Side-chain chemistry at a nanobody interface with an AlpA family regulator

A protein surface that mixes charged, polar and oily groups poses a problem of compensation. Covering the oily parts is favorable, but each polar group stripped of water needs a new partner. The target here, an AlpA family transcriptional regulator from Pseudomonadota, presented such a surface across a helix and its neighboring loops. All structures and binding outcomes below were computed, and no measured affinity supports them.

Target sequence: MNPSNSGAPAQRESFLRLPAVEQQTGLKKSAIYAGAKVGRFPQPVRLSRRCVVWRDSEIQQWIAERVAASQAPNATNSGAMLK

Starting nanobody: QVQLVESGGGLVQAGGSLRLSCAVSGRTFSAIILGWFRQAPGKEREFVAGIRLVGGTTYVADSAKGRFTISRDNAKNSVYLQMDSLKPEDTALYYCAAITRWRRYISKDEEDYDYWGQGTQVTVSS

Structure prediction before any mutation:
Amino acid sequence: MNPSNSGAPAQRESFLRLPAVEQQTGLKKSAIYAGAKVGRFPQPVRLSRRCVVWRDSEIQQWIAERVAASQAPNATNSGAMLK
Amino acid sequence: QVQLVESGGGLVQAGGSLRLSCAVSGRTFSAIILGWFRQAPGKEREFVAGIRLVGGTTYVADSAKGRFTISRDNAKNSVYLQMDSLKPEDTALYYCAAITRWRRYISKDEEDYDYWGQGTQVTVSS
């Protein structure tokens, strides 16, 4: 947290449960967990033994990076990160 | 395995410039973030600058802001640190390091970096 920026806009972090992550990323459960396990997908936040969520902001940034990678034929090979 | 090889270090007069290079290779791939760290004699290693390899977002430490620029060359699988207006206090061994697990922010914490180069010496004389 950066408390010296108390004037920052109300920055609300939302948690997404697995179904929302699947819907927003287009990935299925197995790909999401496999990607997180090997460090190629955002790490979940464990709120309890049975409650695992993802930060919405991280999911959105990951999505934006995937889109950028797919649209930049001369830029990067980062699209291979999930293969 | 990611392998990192730094080059471009040397001796330079104060006010001068150097460009460091970090060549990235390995058996398996996918550095997410590359960072430059430096360590002066008798001091702790400190973060200098970092770049996300997808999208090219950069972050430069306050001590180097305005003087150092980090960039990348996708065709050469290389990351560069352009160092301008060098000062004697910039004298240090400069390391390239990589984060290979996805994270949102470029980390300044050396323990988050999984792979390290051997370093290249930069010496700035007055």

Residues are numbered sequentially along each chain. In the starting model, CDR2 met the target's Glu65 through a salt bridge from Arg52 and packing by Val54. In CDR3, Arg101 hydrogen-bonded to the target's Lys37 backbone and lay against Gly39. The binder's Trp102 made a backbone-to-backbone hydrogen bond with Gly39, rested on Pro42, Glu58, Gln61 and Trp62, and hydrogen-bonded to Glu65. Its neighbor Arg104 contacted the target's Ser57, Glu58 and Gln61. Each mutant was built on the current lead, initially this design, and compared with it.

Gly55Leu ranked far better and became the current lead. The CDR2 glycine had made no lasting contact, whereas leucine lay against the target's Glu65. Glutamate has a short hydrocarbon stem beneath its charge, and covering it probably added nonpolar contact while leaving the carboxylate available.

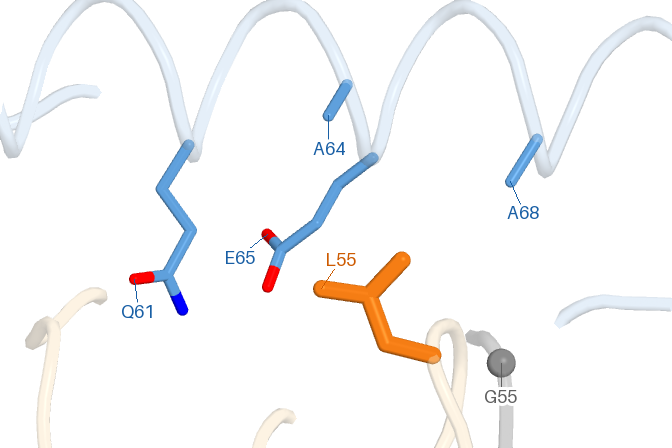
Gly55Leu near target Gln61, Ala64, Glu65 and Ala68, with the old side chain gray, the new one orange and target residues blue. Each close-up shows one of several predicted models, with close polar atoms joined by dashes; the discussion ignores those that don't recur across predictions.

Phe29Ala was disfavored by the calculation. Both CDR1 residues only grazed the target near Arg40, but hydrogen bonds from the binder's Arg101 to the Lys37 backbone and from Arg104 to Gln61 disappeared. The cost therefore seemed indirect.

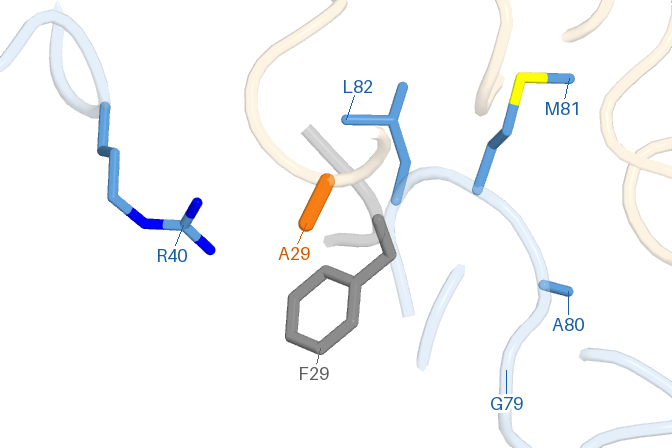
Phe29Ala with target Arg40 and Gly79 through Leu82.

Phe29Asp left the ranking essentially unchanged and was not kept. Aspartate settled against the target's Asn77 in a shifted pose. The binder's Val24, Leu53 and Asn77 left Met81, and its Arg27 approached the like-charged Arg40. The contacts did not explain why this cost so little.

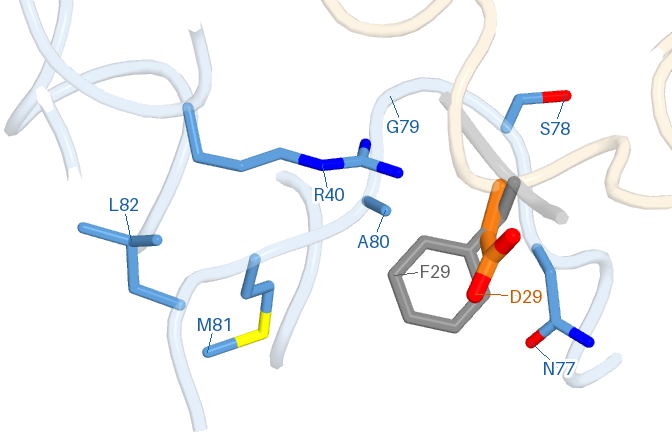
Phe29Asp with target Arg40 and Asn77 through Leu82.

Thr28Ile + Tyr59Met came out behind in the prediction. Thr28 had brushed the target's Gly79 and Ala80, and Tyr59 had rested on Asn5, but neither replacement found a steady partner. As the pose moved, the binder's Asn77 left Met81, and Arg104 traded a hydrogen bond to Gln61 for a salt bridge with Glu13. Neither swap could be blamed individually.

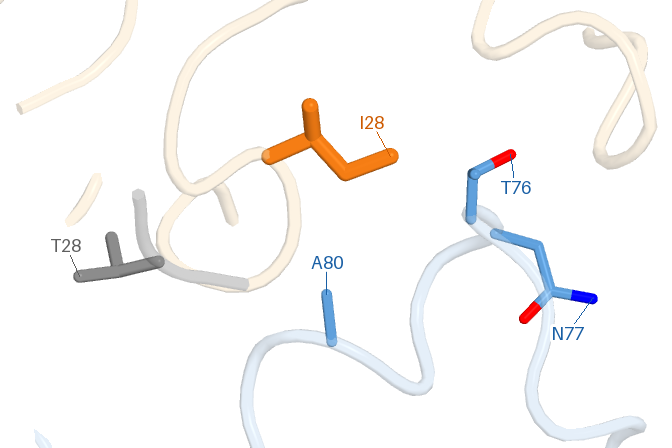
Thr28Ile near target Thr76, Asn77 and Ala80, with the old binder overlaid on the new pose.

Thr28Tyr + Ile106Ser was inferior by the score. Tyrosine lost threonine's light contact, and position 106 engaged the target in neither form. The binder shifted, taking Val24, Leu53 and Asn77 off the target's Met81. Bulk at position 28 may be unwelcome, although it was never tested alone.

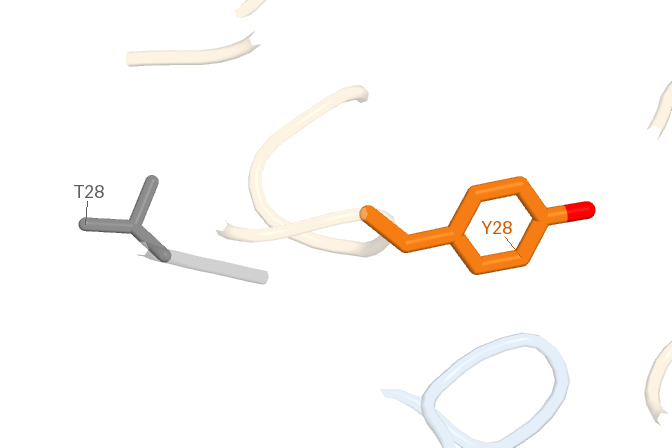
Thr28Tyr with the old binder overlaid on the new pose and no target residue near enough to draw.

With Leu53Gln + Arg101Ser, predicted affinity decreased sharply. Leucine had covered the target's Met81, and arginine had bonded to the Lys37 backbone. Glutamine is more polar and serine much shorter, so both contacts were plausibly at risk, but the mutant gave no reliable pose to inspect.

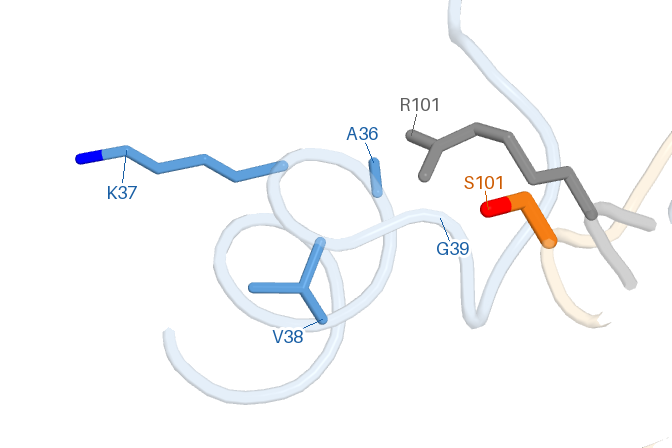
Arg101Ser with target Ala36, Lys37, Val38 and Gly39.

Lys108Thr made no appreciable difference to the prediction. Neither side chain at this CDR3 position held on to the target, and the lead retained lysine.

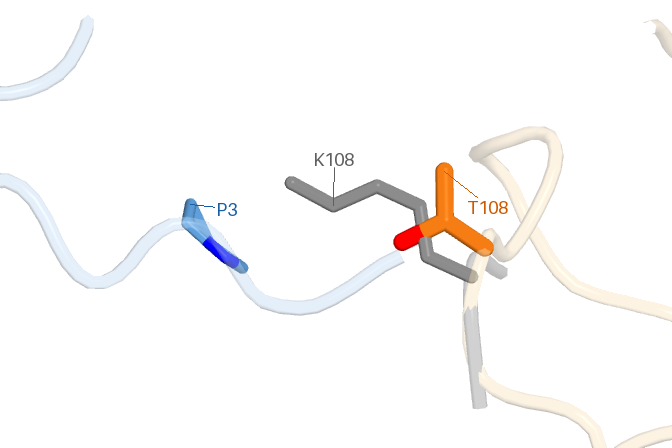
Lys108Thr with target Pro3.

Arg101Thr ranked worse. Threonine lost the hydrogen bond to the target's Lys37 backbone and merely skimmed Gly39. Lys37 lies at the end of a helix, where exposed carbonyls suit a long, positively charged donor. Insufficient reach would explain this result and could also have contributed with serine.

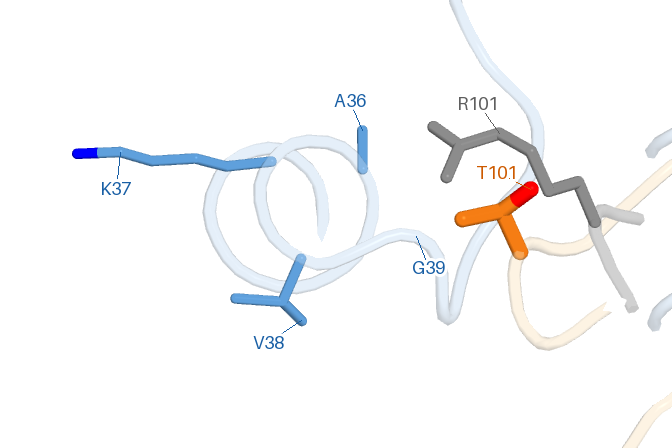
Arg101Thr with target Ala36, Lys37, Val38 and Gly39.

The calculation disfavored Ala31Val + Arg52Lys. Position 31 stayed off the target, and lysine preserved the salt bridge with Glu65. The pose nevertheless moved, and although the binder's Trp102 gained packing on Glu65, Val54 left Leu82, Arg101 lost its bond to Lys37, and the Arg104 backbone lost its bond to Gln61. Keeping the charge pair was not enough, whichever swap caused the movement.

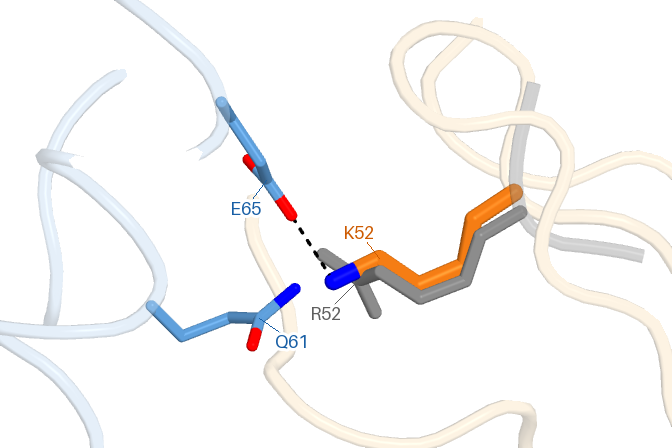
Arg52Lys with target Gln61 and Glu65.

Val54Ala came out ahead in the prediction and joined Leu55 in the current lead. Valine had touched the target's Glu65 and Leu82, while alanine kept only Glu65, and the binder's Tyr59 gained contact with Pro3. A smaller residue may have let CDR2 sit more comfortably against the helix, though the contacts alone did not establish this.

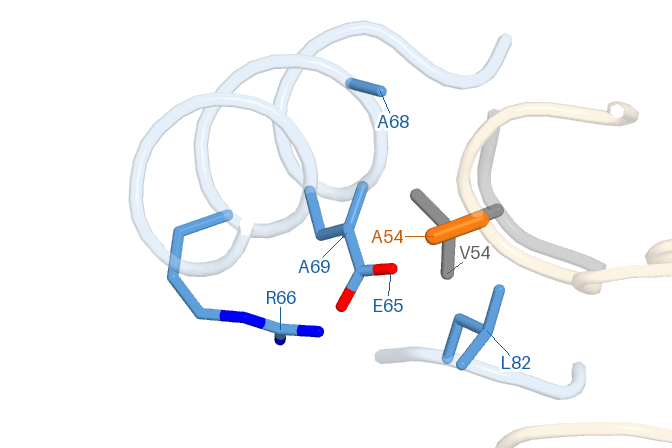
Val54Ala with target Glu65, Arg66, Ala68, Ala69 and Leu82.

Thr100Asp + Ile106Leu was strongly disfavored by the calculation. Threonine had grazed the target's Gly39, aspartate only grazed Arg40, and position 106 remained unengaged. In the shifted pose, the binder's Arg101 lost its Lys37 bond and Tyr59 left Pro3. A carboxylate near backbone carbonyls could be costly, but that swap was not isolated.

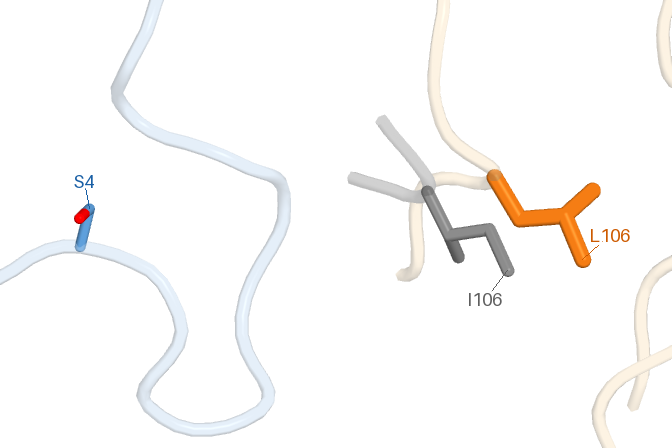
Ile106Leu with target Ser4.

Phe29Leu + Lys108Pro ranked level with the current lead and was set aside. Position 29 exchanged faint contacts with the target's Arg40, Leu82 and Lys83 for equally faint ones with Ala80 and Met81, while position 108 still had no partner. The binder's Tyr59 moved from Pro3 to Asn5, which Ile106 also engaged, with no evident benefit.

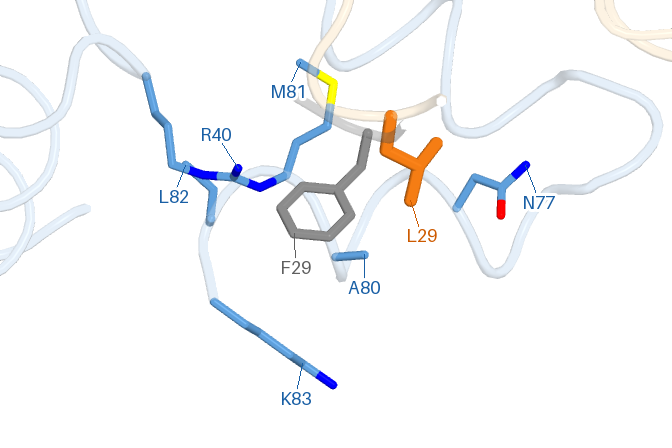
Phe29Leu with target Arg40, Asn77 and Ala80 through Lys83.

Predicted affinity held roughly steady with Leu53Arg, which was not adopted. Arginine gave up leucine's packing on the target's Met81. The pose shifted, the binder's Tyr59 and Tyr105 left Pro3 and Asn2, and its Asn74 backbone bonded to the target's Asn74. Leucine thus appeared replaceable, which pointed toward Arg101Ser as the likelier liability in the earlier pair.

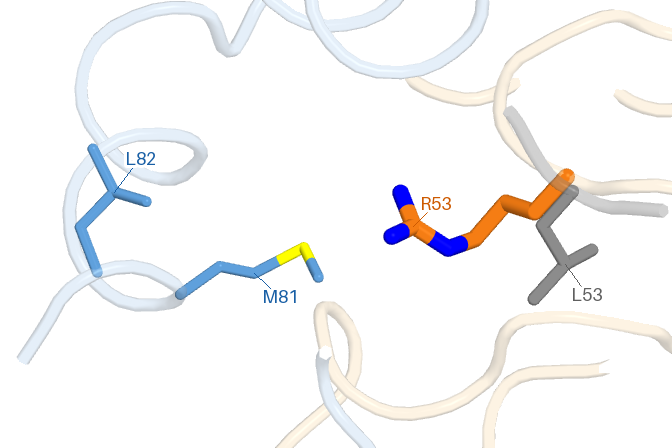
Leu53Arg with target Met81 and Leu82.

Arg104Asn proved inferior by the score. Asparagine retained packing on the target's Glu58 and the bond from its own backbone to Gln61, but lost Ser57 and the side-chain bond to Gln61. The binder also shifted, losing contact with Asn2 and Pro3. The shorter residue probably covered too little of the helix.

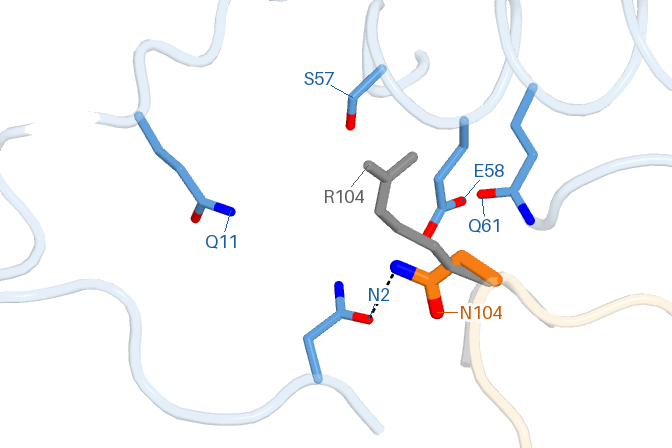
Arg104Asn with target Asn2, Gln11, Ser57, Glu58 and Gln61.

Phe29Asp + Ser30Leu was favored by the calculation, and both swaps entered the current lead. Where phenylalanine had made only glancing contacts, the Asp29 backbone hydrogen-bonded to the target's Arg40. Leucine, like serine, just brushed Arg40, and the binder's Tyr59 left Pro3. Since Phe29Asp alone had been neutral on an earlier lead, the gain may have depended on Leu30 or on the intervening Val54Ala.

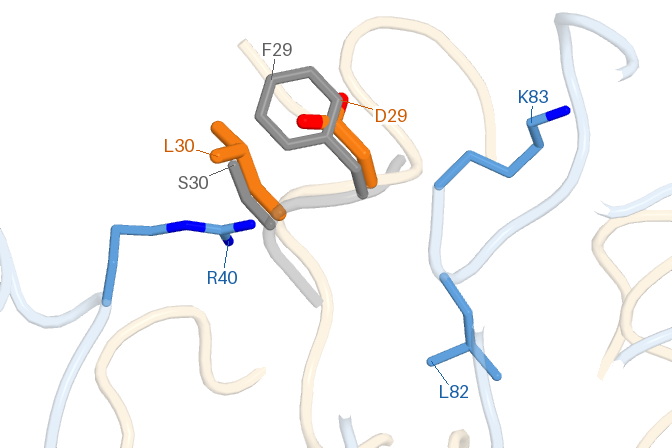
Phe29Asp + Ser30Leu with target Arg40, Leu82 and Lys83.

Arg104Phe came out about even, so arginine stayed. Phenylalanine lost the hydrogen bond to the target's Ser57 but lay across Ser57, Glu58 and Gln61, keeping its backbone bond to Gln61. The binder's Leu55 also reached Gln61, and the Leu30 backbone bonded to Arg40. Set beside asparagine, this suggested that coverage mattered more here than positive charge.

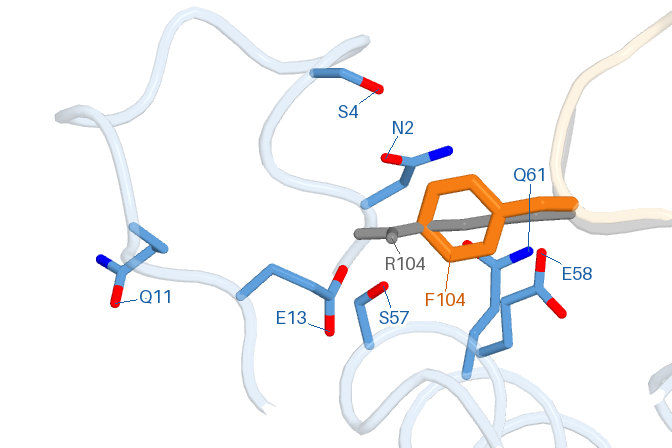
Arg104Phe with target Gln11, Glu13, Ser57, Glu58 and Gln61.

Tyr105Ser was neither favored nor disfavored and was not retained. In this lead the tyrosine had no persistent target contact, and serine made none either.

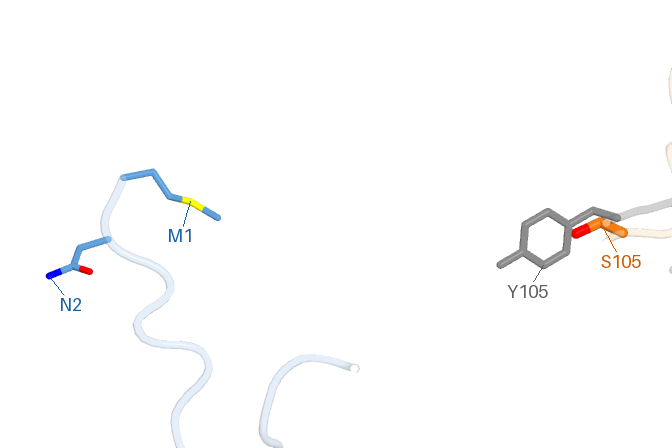
Tyr105Ser with target Met1 and Asn2.

Trp102Met fell far behind in the prediction. Methionine kept the backbone bond with the target's Gly39 and touched Phe41 and Trp62, but lost Pro42, Glu58, Gln61 and the hydrogen bond to Glu65. The binder's Arg101 lost its Lys37 bond, Asn74 left Leu82, and Arg104 neared the target's like-charged Arg55. New bonds from the Leu30 and Arg103 backbones to Arg40 and Gln61 did not compensate. A flexible thioether apparently could not replace the indole's broad face and NH donor.

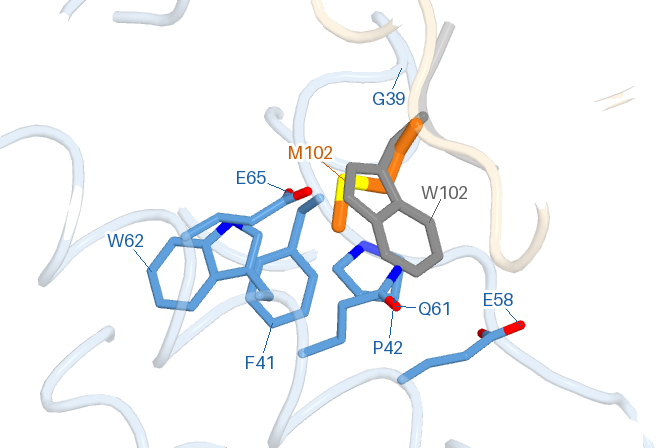
Trp102Met with target Gly39, Phe41, Pro42, Glu58, Gln61, Trp62 and Glu65.

The best design carried Phe29Asp + Ser30Leu + Val54Ala + Gly55Leu. It ranked far better than the start, and its interface was modelled with confidence.

Final nanobody: QVQLVESGGGLVQAGGSLRLSCAVSGRTDLAIILGWFRQAPGKEREFVAGIRLALGTTYVADSAKGRFTISRDNAKNSVYLQMDSLKPEDTALYYCAAITRWRRYISKDEEDYDYWGQGTQVTVSS

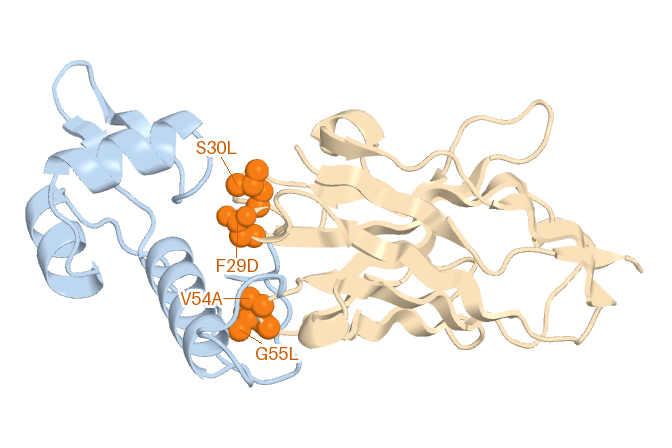
The final complex, with the target pale blue, the binder pale orange and side chains that differ from the start as orange spheres.

Taken together, the predictions favor a CDR3 with tryptophan at 102, spanning the target's Pro42, Glu58, Gln61 and Trp62 while bonding to Gly39 and Glu65. They favor arginine at 101 to reach the Lys37 and Val38 backbone, and a large residue at 104, arginine or phenylalanine, over Ser57 and Glu58. In CDR2, the preferred arrangement surrounds the target's Glu65 with Arg52, a small Ala54 and a nonpolar Leu55 that also covers Ala64. In CDR1, they favor Asp29 together with Leu30 beside the target's Arg40. Binder positions 53, 105 and 108 appear tolerant, and contacts with the target's two ends seem less dependable. The changes to avoid are smaller side chains at 101, 102 or 104, alanine at 29, and swaps that disturb the hydrogen bond to the target's Lys37 backbone, whose loss repeatedly accompanied lower predicted affinity.